Biochemist: The target is a DUF4219 domain-containing protein from Araneus ventricosus, possibly a single domain of it, and the binder is a nanobody, numbered sequentially along its chain.

Target: MEVNSSIPVLTQNNWNTWKRDMQVLLMHYGCWQFIIKTEPVDPDVGSTYKEKYDFQLRKDRTPTLIYTNISSELKSLISDTTDGAVAWKILKNHFEAMTREHG

Starting design: QVQLVESGGGLVQPGGSLRLSCAASGSTFSDYIMGWYRQAPGKQRELVAHILSSGLTLYADSVKGRFTISRDNAKNTVYLQMNSLKPEDTAVYYCNEADFDPDSETLDLPPAESSWGQGTQVTVSS

Here is the predicted structure of the unmutated complex.
């Protein structure tokens, strides 16, 4: 049986389930820190080259994981950002502004 | 309040298999993220696997390729199929929903307010 077990892309109707799934996915990739911290912990002076590279890779991956898991209609909201926290904030504000208007 | 009951643990030899079950009561959990966790004596509880509301499965590195988490929403049950068991897999296994606060930084424990069941003991020993 072919299994397409992936996060459904973000649409206008699934923000609450999508944001919870995306948080856990980002946590598994070590990326959630780049959403919640203004200045995530940088590698210290004793860090190896591999640790510094891994940190930068995860920082860059964070907005990519968000971008690839939203519908094409919504991609234009975050197409100009390379920062995961900014991308997350834009999406959160978009959907929470809609919630405040309706409710 | 969801009540969770773990079962299926036991004593097995290295290389053996077990299937754990986690039965939920009190509500459906089709929209919940569910997880399996384990705690060996004298150690902190640690993540084993998550199954997202979408059905996507995610694993701790130590169990990838050996364990499979799955869910039957009609029965409100989550499973953990454990193959190729090793002595280091010896622990009490717990299931729980994974409802993290937005500022959570670790996968190993859900929020402190989470309610844990009694778990099910898995012992891998010759």
């Amino acid at each position: 049986m072919e299994v397409n077990s992936s996060i459904p892309v973000l649409t206008q109707n699934n923000w609450n389930t999508w944001k919870r799934d995306m948080q856990v996915l980002l946590m598994h990739y070590g990326c959630w820190q780049f959403i919640i911290k203004t200045e995530p912990v940088d590698p210290d002076v004793g860090s190896t080259y591999k640790e510094k590279y891994d940190f930068q890779l995860r920082k860059d991956r964070t907005p990519t994981l968000i971008y690839t898991n939203i519908s094409s209609e919504l991609k234009s909201l975050i197409s100009d950002t390379t920062d995961g926290a900014v991308a997350w904030k834009i999406l959160k504000n978009h959907f929470e502004a809609m919630t405040r208007e309706h409710g | 309040q969801v009540q969770l009951v773990e079962s299926g643990g036991g004593l097995v030899q290295p290389g053996g298999s077990l299937r754990l079950s986690c039965a939920a009561s009190g509500s459906t959990f089709s929209d919940y993220i569910m997880g399996w966790y384990r705690q060996a004596p004298g150690k902190q509880r640690e993540l084993v696997a998550h199954i997202l509301s979408s059905g996507l499965t995610l694993y701790a590195d130590s169990v990838k390729g050996r364990f499979t988490i799955s869910r039957d929403n009609a029965k409100n049950t989550v499973y953990l199929q454990m193959n190729s068991l090793k002595p280091e897999d010896t622990a009490v296994y717990y299931c729980n929903e994974a409802d993290f606060d937005p500022d959570s930084e670790t996968l190993d424990l859900p929020p402190a307010e989470s309610s844990w069941g009694q778990g099910t003991q898995v012992t891998v020993s010759s």

How does the nanobody sit?

Structural biologist: The structures and outcomes here are all computed predictions, and none is measured. The nanobody lies against a largely helical surface. Its Ile33, His50, Leu52 and Phe100 surround target Val24, while Leu58 and Leu107 flank target His28. In CDR2, Ser53 hydrogen-bonds to target Asp21, and Ser54 and Leu56 meet a loop near the target's N-terminus. The CDR3 backbone hydrogen-bonds to target Gln23 and Trp32.

Biochemist: With that as the parent sequence, what about aspartate 31 to glutamate, serine 54 to tyrosine and leucine 58 to valine?

Structural biologist: Predicted affinity falls sharply, and no reliable binding arrangement emerges. Tyrosine may crowd the space Ser54 fills beside target Ile7 and Pro8, and valine may fall short of target Leu25 and His28, but the effects can't be separated.

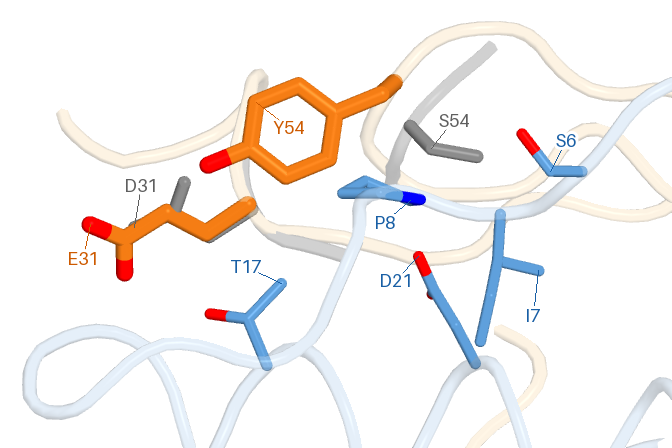
Serine 54 to tyrosine and aspartate 31 to glutamate near target Ser6, Pro8 and Asp21, with old side chains gray, new ones orange and target residues blue. Only one of the repeated predictions is pictured each time, with dashes for its possible hydrogen bonds; the discussion ignores those that don't recur across predictions.

Biochemist: And leucine 52 to methionine with serine 54 to glutamate?

Structural biologist: This mutant is predicted to bind far more weakly, again without a dependable placement. Both original residues touch target Asp21, so glutamate might bring like charges together, while methionine might fit less snugly against target Val24.

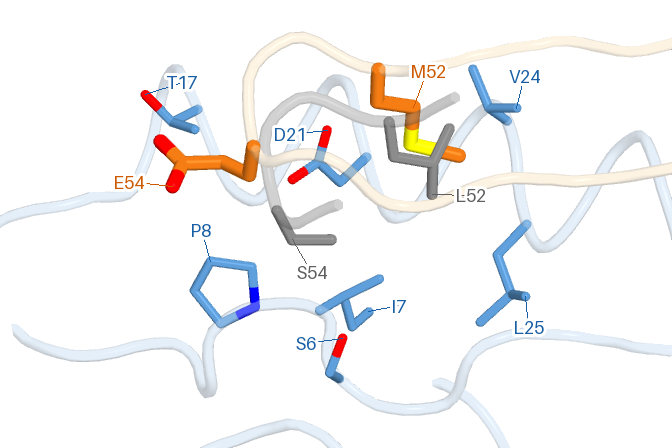
Serine 54 to glutamate and leucine 52 to methionine beside target Pro8, Asp21 and Val24.

Biochemist: What happens with isoleucine 33 to tyrosine, phenylalanine 100 to glutamine and aspartate 103 to tryptophan?

Structural biologist: Predicted binding is greatly reduced, and the complex is too uncertain to read. Ile33 and Phe100 both cover target Val24, so enlarging one and making the other polar could spoil that hydrophobic patch. Asp103 only grazes target Ile36 in the parent.

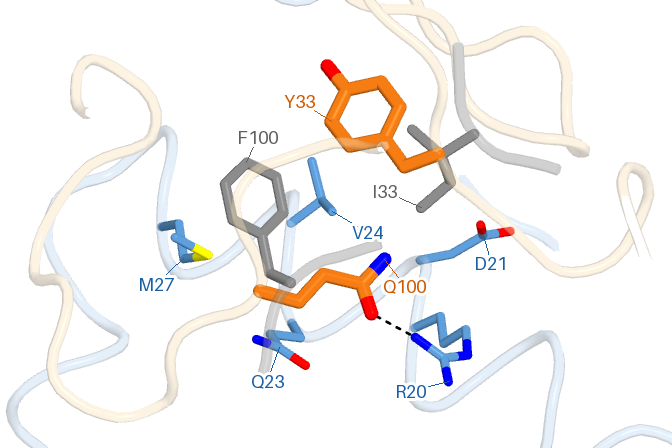
Isoleucine 33 to tyrosine and phenylalanine 100 to glutamine around target Arg20, Val24 and Met27.

Biochemist: How about serine 54 to leucine alone?

Structural biologist: Predicted affinity is lower. Leucine rests against target Pro8, Thr17 and Asp21 but cannot make serine's side-chain hydrogen bond to the backbone of target Ser6. The binder's His50 also loses its hold on target Val24 and His28, which suggests that this parent accommodates leucine at a cost elsewhere.

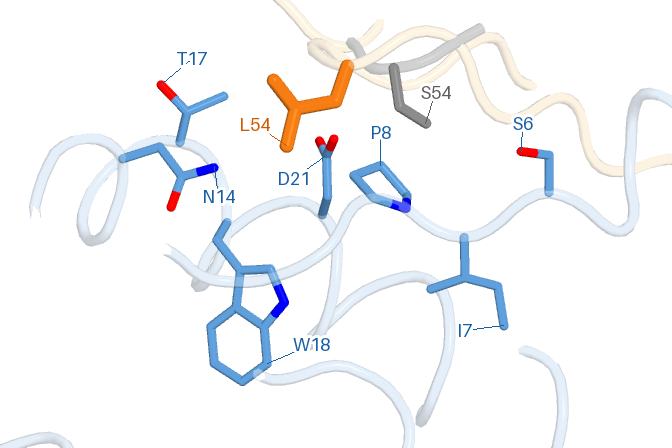
Serine 54 to leucine among target Ser6, Pro8, Thr17 and Asp21.

Biochemist: And histidine 50 to threonine?

Structural biologist: That is expected to hurt considerably. Histidine lies against target Val24 and hydrogen-bonds to target His28, whereas threonine only brushes Val24, probably because it is too short. The backbone hydrogen bond from binder Asp101 to target Gln23 disappears too.

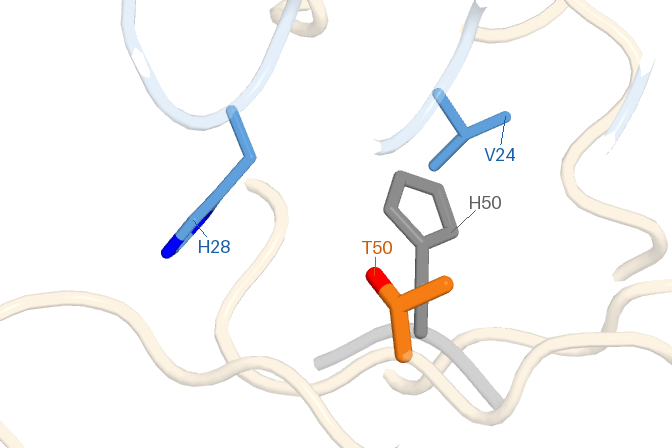
Histidine 50 to threonine facing target Val24 and His28.

Biochemist: What about isoleucine 33 to valine, serine 54 to leucine and leucine 58 to phenylalanine?

Structural biologist: Predicted affinity rises, and this becomes the parent sequence. Phe58 keeps target Leu25 and His28 and adds Tyr29, an aromatic neighbor suited to its ring. Val33 sits on target Asp21 and Val24, Leu54 lines target Ser6 through Pro8, and binder Tyr32 and Asp99 gain contact with target Arg20. Since Leu54 alone is unfavorable, its partners presumably compensate or help it fit.

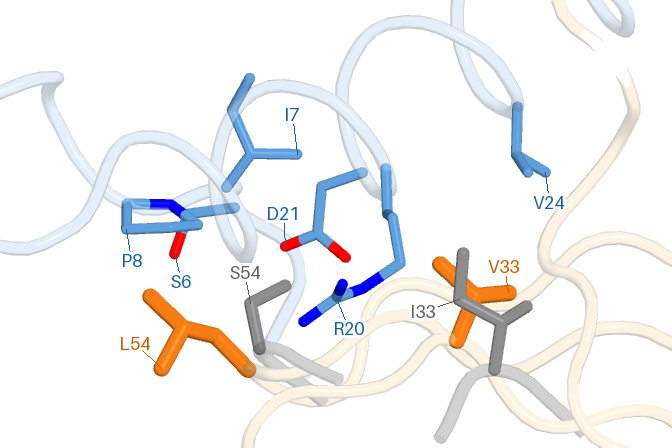
Serine 54 to leucine and isoleucine 33 to valine near target Ile7, Pro8, Asp21 and Val24.

Biochemist: From there, phenylalanine 58 to tyrosine with leucine 107 to threonine?

Structural biologist: Predicted affinity drops steeply. The nanobody shifts, and Tyr58 trades target Tyr29 for Met1 and Val3. Leu107 nestles against target Met27 and His28, but the smaller, polar threonine makes only glancing contacts. Losing that hydrophobic support may explain the movement.

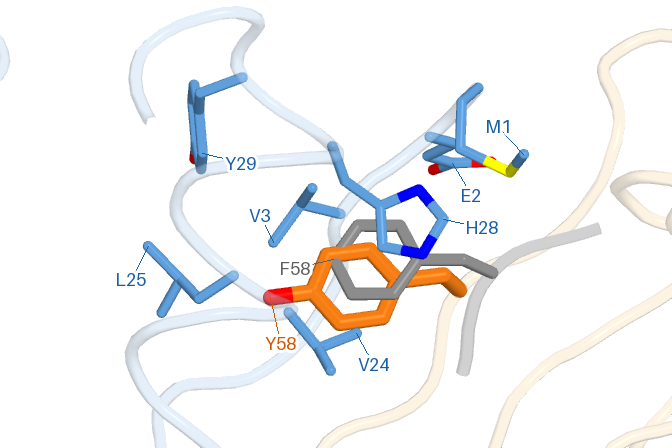
Phenylalanine 58 to tyrosine amid target Met1, Val3, Leu25, His28 and Tyr29.

Biochemist: Suppose we combine leucine 52 to tryptophan, leucine 54 to histidine and phenylalanine 58 to tyrosine?

Structural biologist: The mutant is predicted to bind much more weakly, with no trustworthy pose. Tryptophan may be too large for Leu52's place against target Asp21 and Val24, though the other mutations could contribute.

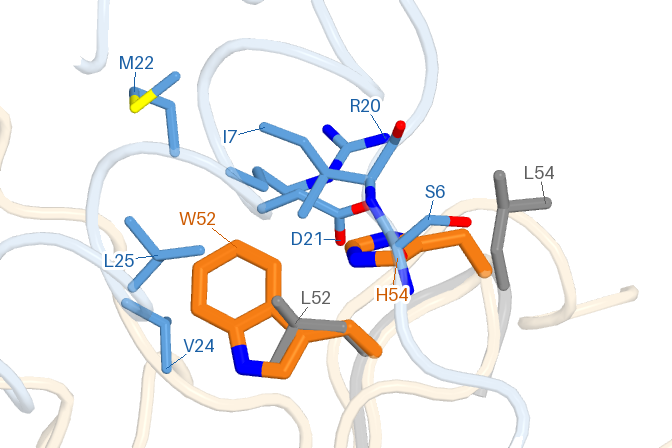
Leucine 54 to histidine and leucine 52 to tryptophan, overlaid on the parent's pose near target Ile7, Asp21 and Val24.

Biochemist: And aspartate 31 to phenylalanine with valine 33 to isoleucine?

Structural biologist: Predicted binding is severely reduced, leaving no credible complex. In the parent, Asp31's backbone hydrogen-bonds to target Arg20 and Val33 touches target Asp21 and Val24. Isoleucine fits in the starting design, so I suspect the phenylalanine more.

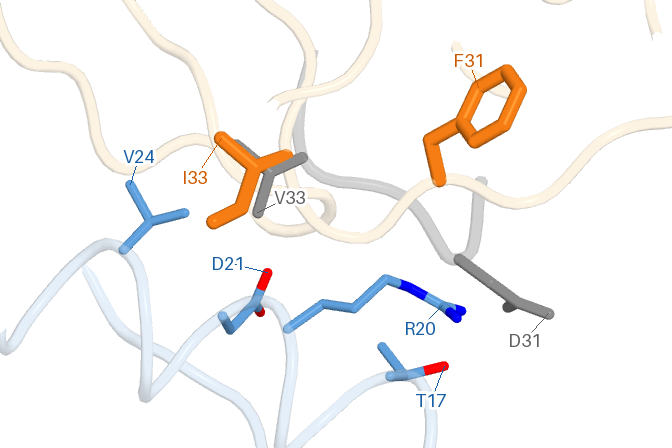
Valine 33 to isoleucine and aspartate 31 to phenylalanine, superimposed on the parent's pose by target Arg20, Asp21 and Val24.

Biochemist: What do leucine 54 to proline and serine 104 to glycine do?

Structural biologist: Together they are expected to hurt. Proline keeps only target Pro8 of leucine's three partners. Glycine preserves the backbone hydrogen bond to target Trp32, but binder Pro102 loses its own, and binder Asp31 and Asp99 let go of target Arg20. Both mutations alter backbone flexibility, which may unsettle the loops.

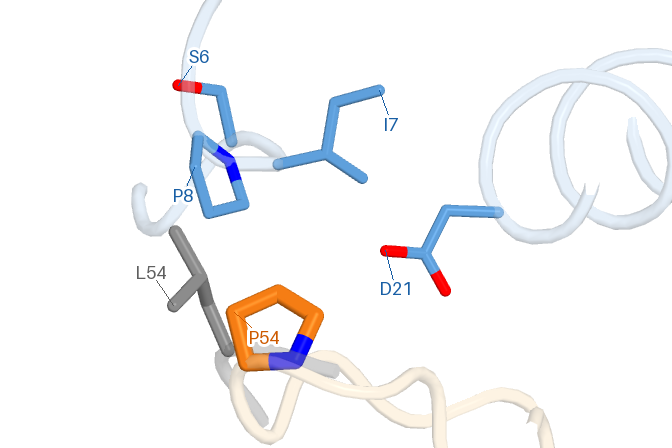
Leucine 54 to proline alongside target Ser6, Ile7 and Pro8.

Biochemist: What about aspartate 31 to phenylalanine by itself?

Structural biologist: Predicted affinity is far lower, and the nanobody finds no convincing position. The parent's hydrogen bond to target Arg20 uses the backbone, so that contact doesn't explain the loss. Perhaps aspartate's charge complements the arginine, or the ring disturbs CDR1.

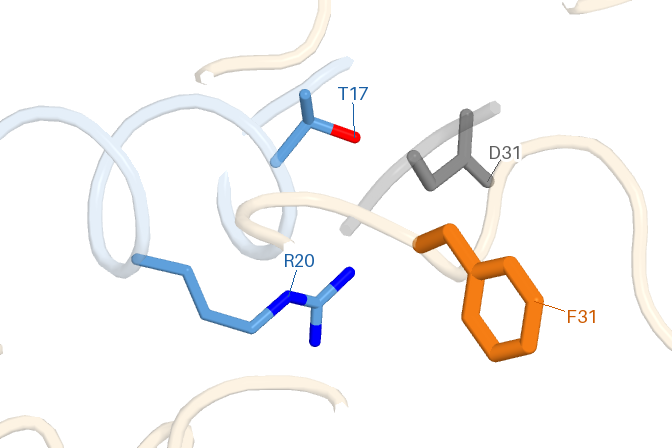
Aspartate 31 to phenylalanine, placed on the parent's pose near target Thr17 and Arg20.

Biochemist: And phenylalanine 58 to tyrosine with glutamate 105 to proline?

Structural biologist: Predicted binding is essentially unchanged, and the parent stays. Tyr58 retains only target His28, and Pro105 gives up the salt bridge to target Lys37. Unless the mutations offset each other, those lost contacts seem dispensable. That casts more suspicion on Thr107 in the earlier pairing with Tyr58.

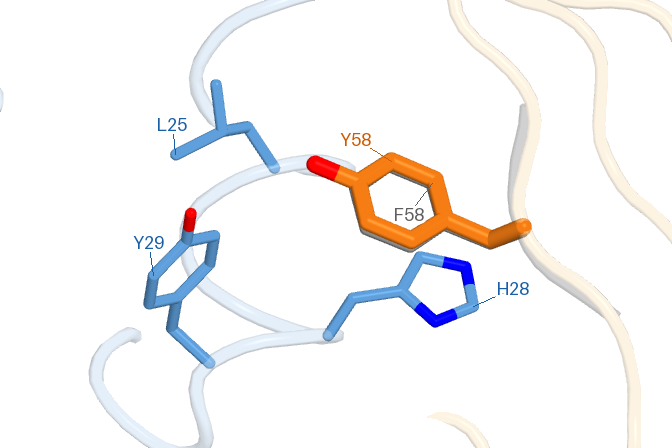
Phenylalanine 58 to tyrosine next to target Leu25, His28 and Tyr29.

Biochemist: How do leucine 56 to phenylalanine, phenylalanine 58 to leucine and proline 111 to glutamate fare?

Structural biologist: Predicted affinity falls a long way. Residue 56 leaves target Ser5 for Leu25, Leu58 gains target Val24 but loses Tyr29, and Leu54 slips off target Ile7. CDR2 may therefore grip the target loop less well. Residue 111 has no lasting contact either way.

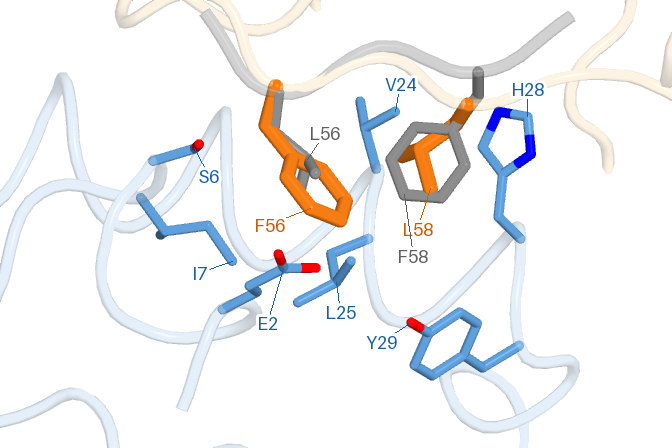
Leucine 56 to phenylalanine and phenylalanine 58 to leucine near target Ile7, Leu25, His28 and Tyr29.

Biochemist: What about threonine 57 to alanine with serine 104 to leucine?

Structural biologist: This mutant is predicted to bind more tightly and becomes the parent sequence. Leu104 keeps the backbone hydrogen bond to target Trp32 and adds contact with target Met27, a natural hydrophobic partner. Residue 57 makes no persistent contact before or after, but an indirect contribution remains possible.

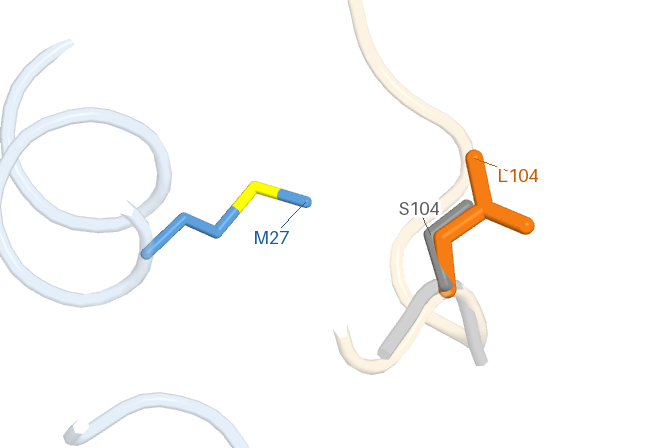
Serine 104 to leucine beside target Met27.

Biochemist: On that parent, aspartate 31 to phenylalanine with valine 33 to leucine?

Structural biologist: Predicted affinity is much lower, with no reliable structure. Leucine might crowd target Asp21 and Val24, but Phe31 alone has a similar effect in the previous parent, so little can be inferred about Leu33.

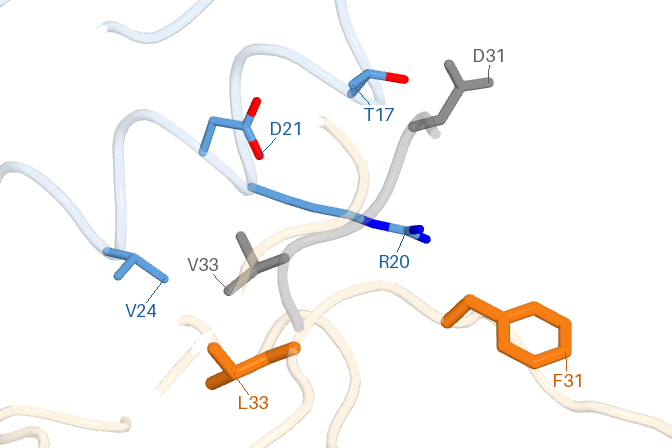
Valine 33 to leucine and aspartate 31 to phenylalanine, laid over the parent's pose near target Arg20, Asp21 and Val24.

Biochemist: And alanine 98 to leucine?

Structural biologist: Predicted binding is improved, and the mutation is kept. Alanine skims target Arg20, and leucine only lightly touches Arg20 and Val24, so direct contact explains little. Its bulk may reposition neighbors: binder Tyr32 gains a hydrogen bond to target Arg20, and Val33 contacts it too. Phe100 moves from target Val24 and Met27 to Lys19, while Leu52 loses target Leu25.

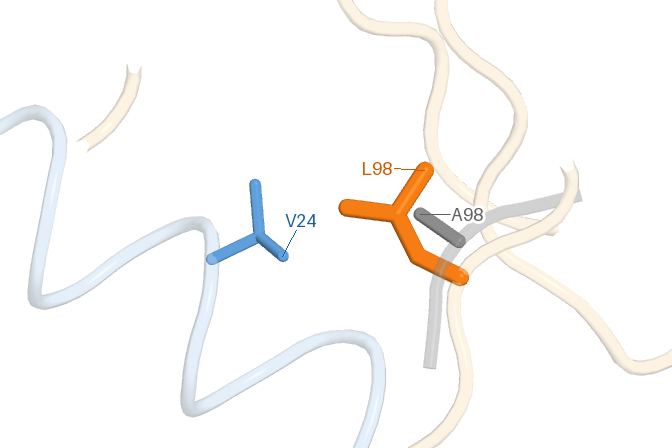
Alanine 98 to leucine near target Val24.

Biochemist: Which design comes out best overall?

Structural biologist: That last mutant, carrying Val33, Leu54, Ala57, Phe58, Leu98 and Leu104. Its predicted affinity is far higher than the starting design's, and its interface is modelled with confidence.

Final design: QVQLVESGGGLVQPGGSLRLSCAASGSTFSDYVMGWYRQAPGKQRELVAHILSLGLAFYADSVKGRFTISRDNAKNTVYLQMNSLKPEDTAVYYCNELDFDPDLETLDLPPAESSWGQGTQVTVSS

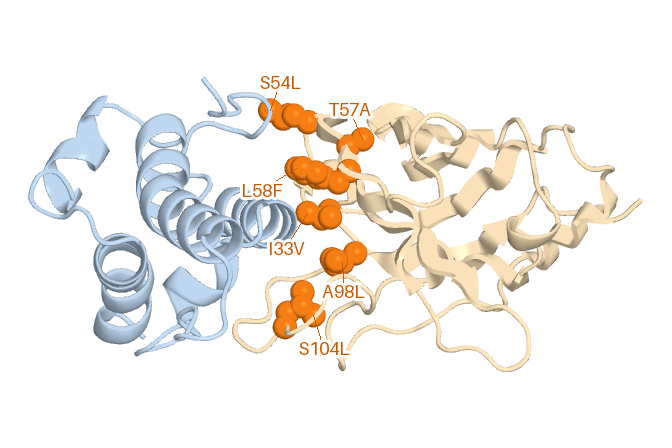
The final complex, with the target pale blue, the binder pale orange and side chains that differ from the start as orange spheres.

Biochemist: So what does this target want from a binder?

Structural biologist: The predictions favor hydrophobic cover along the helix bearing Val24, Met27 and His28. The binder supplies compact Val33 and Leu52, a ring at 58, and leucines at 104 and 107, with Leu98 apparently helping indirectly. Aromatic Phe100 meets target Lys19, Gln23, Trp32 and Trp88. Leu56 and Leu54 line the target's N-terminal loop, though Leu54 is favored only alongside other mutations.

Polar partners complete the interface: binder His50 for target His28, Ser53 for target Asp21, and Asp31, Tyr32 and Asp99 around target Arg20, the last forming a salt bridge.

The clearest things to avoid are phenylalanine at binder position 31 and shortening His50 to threonine. On weaker evidence from combined mutations, the predictions also disfavor large aromatics at 33, 52, 54 and 56, an acidic residue at 54, and polar replacements for Phe100 or Leu107.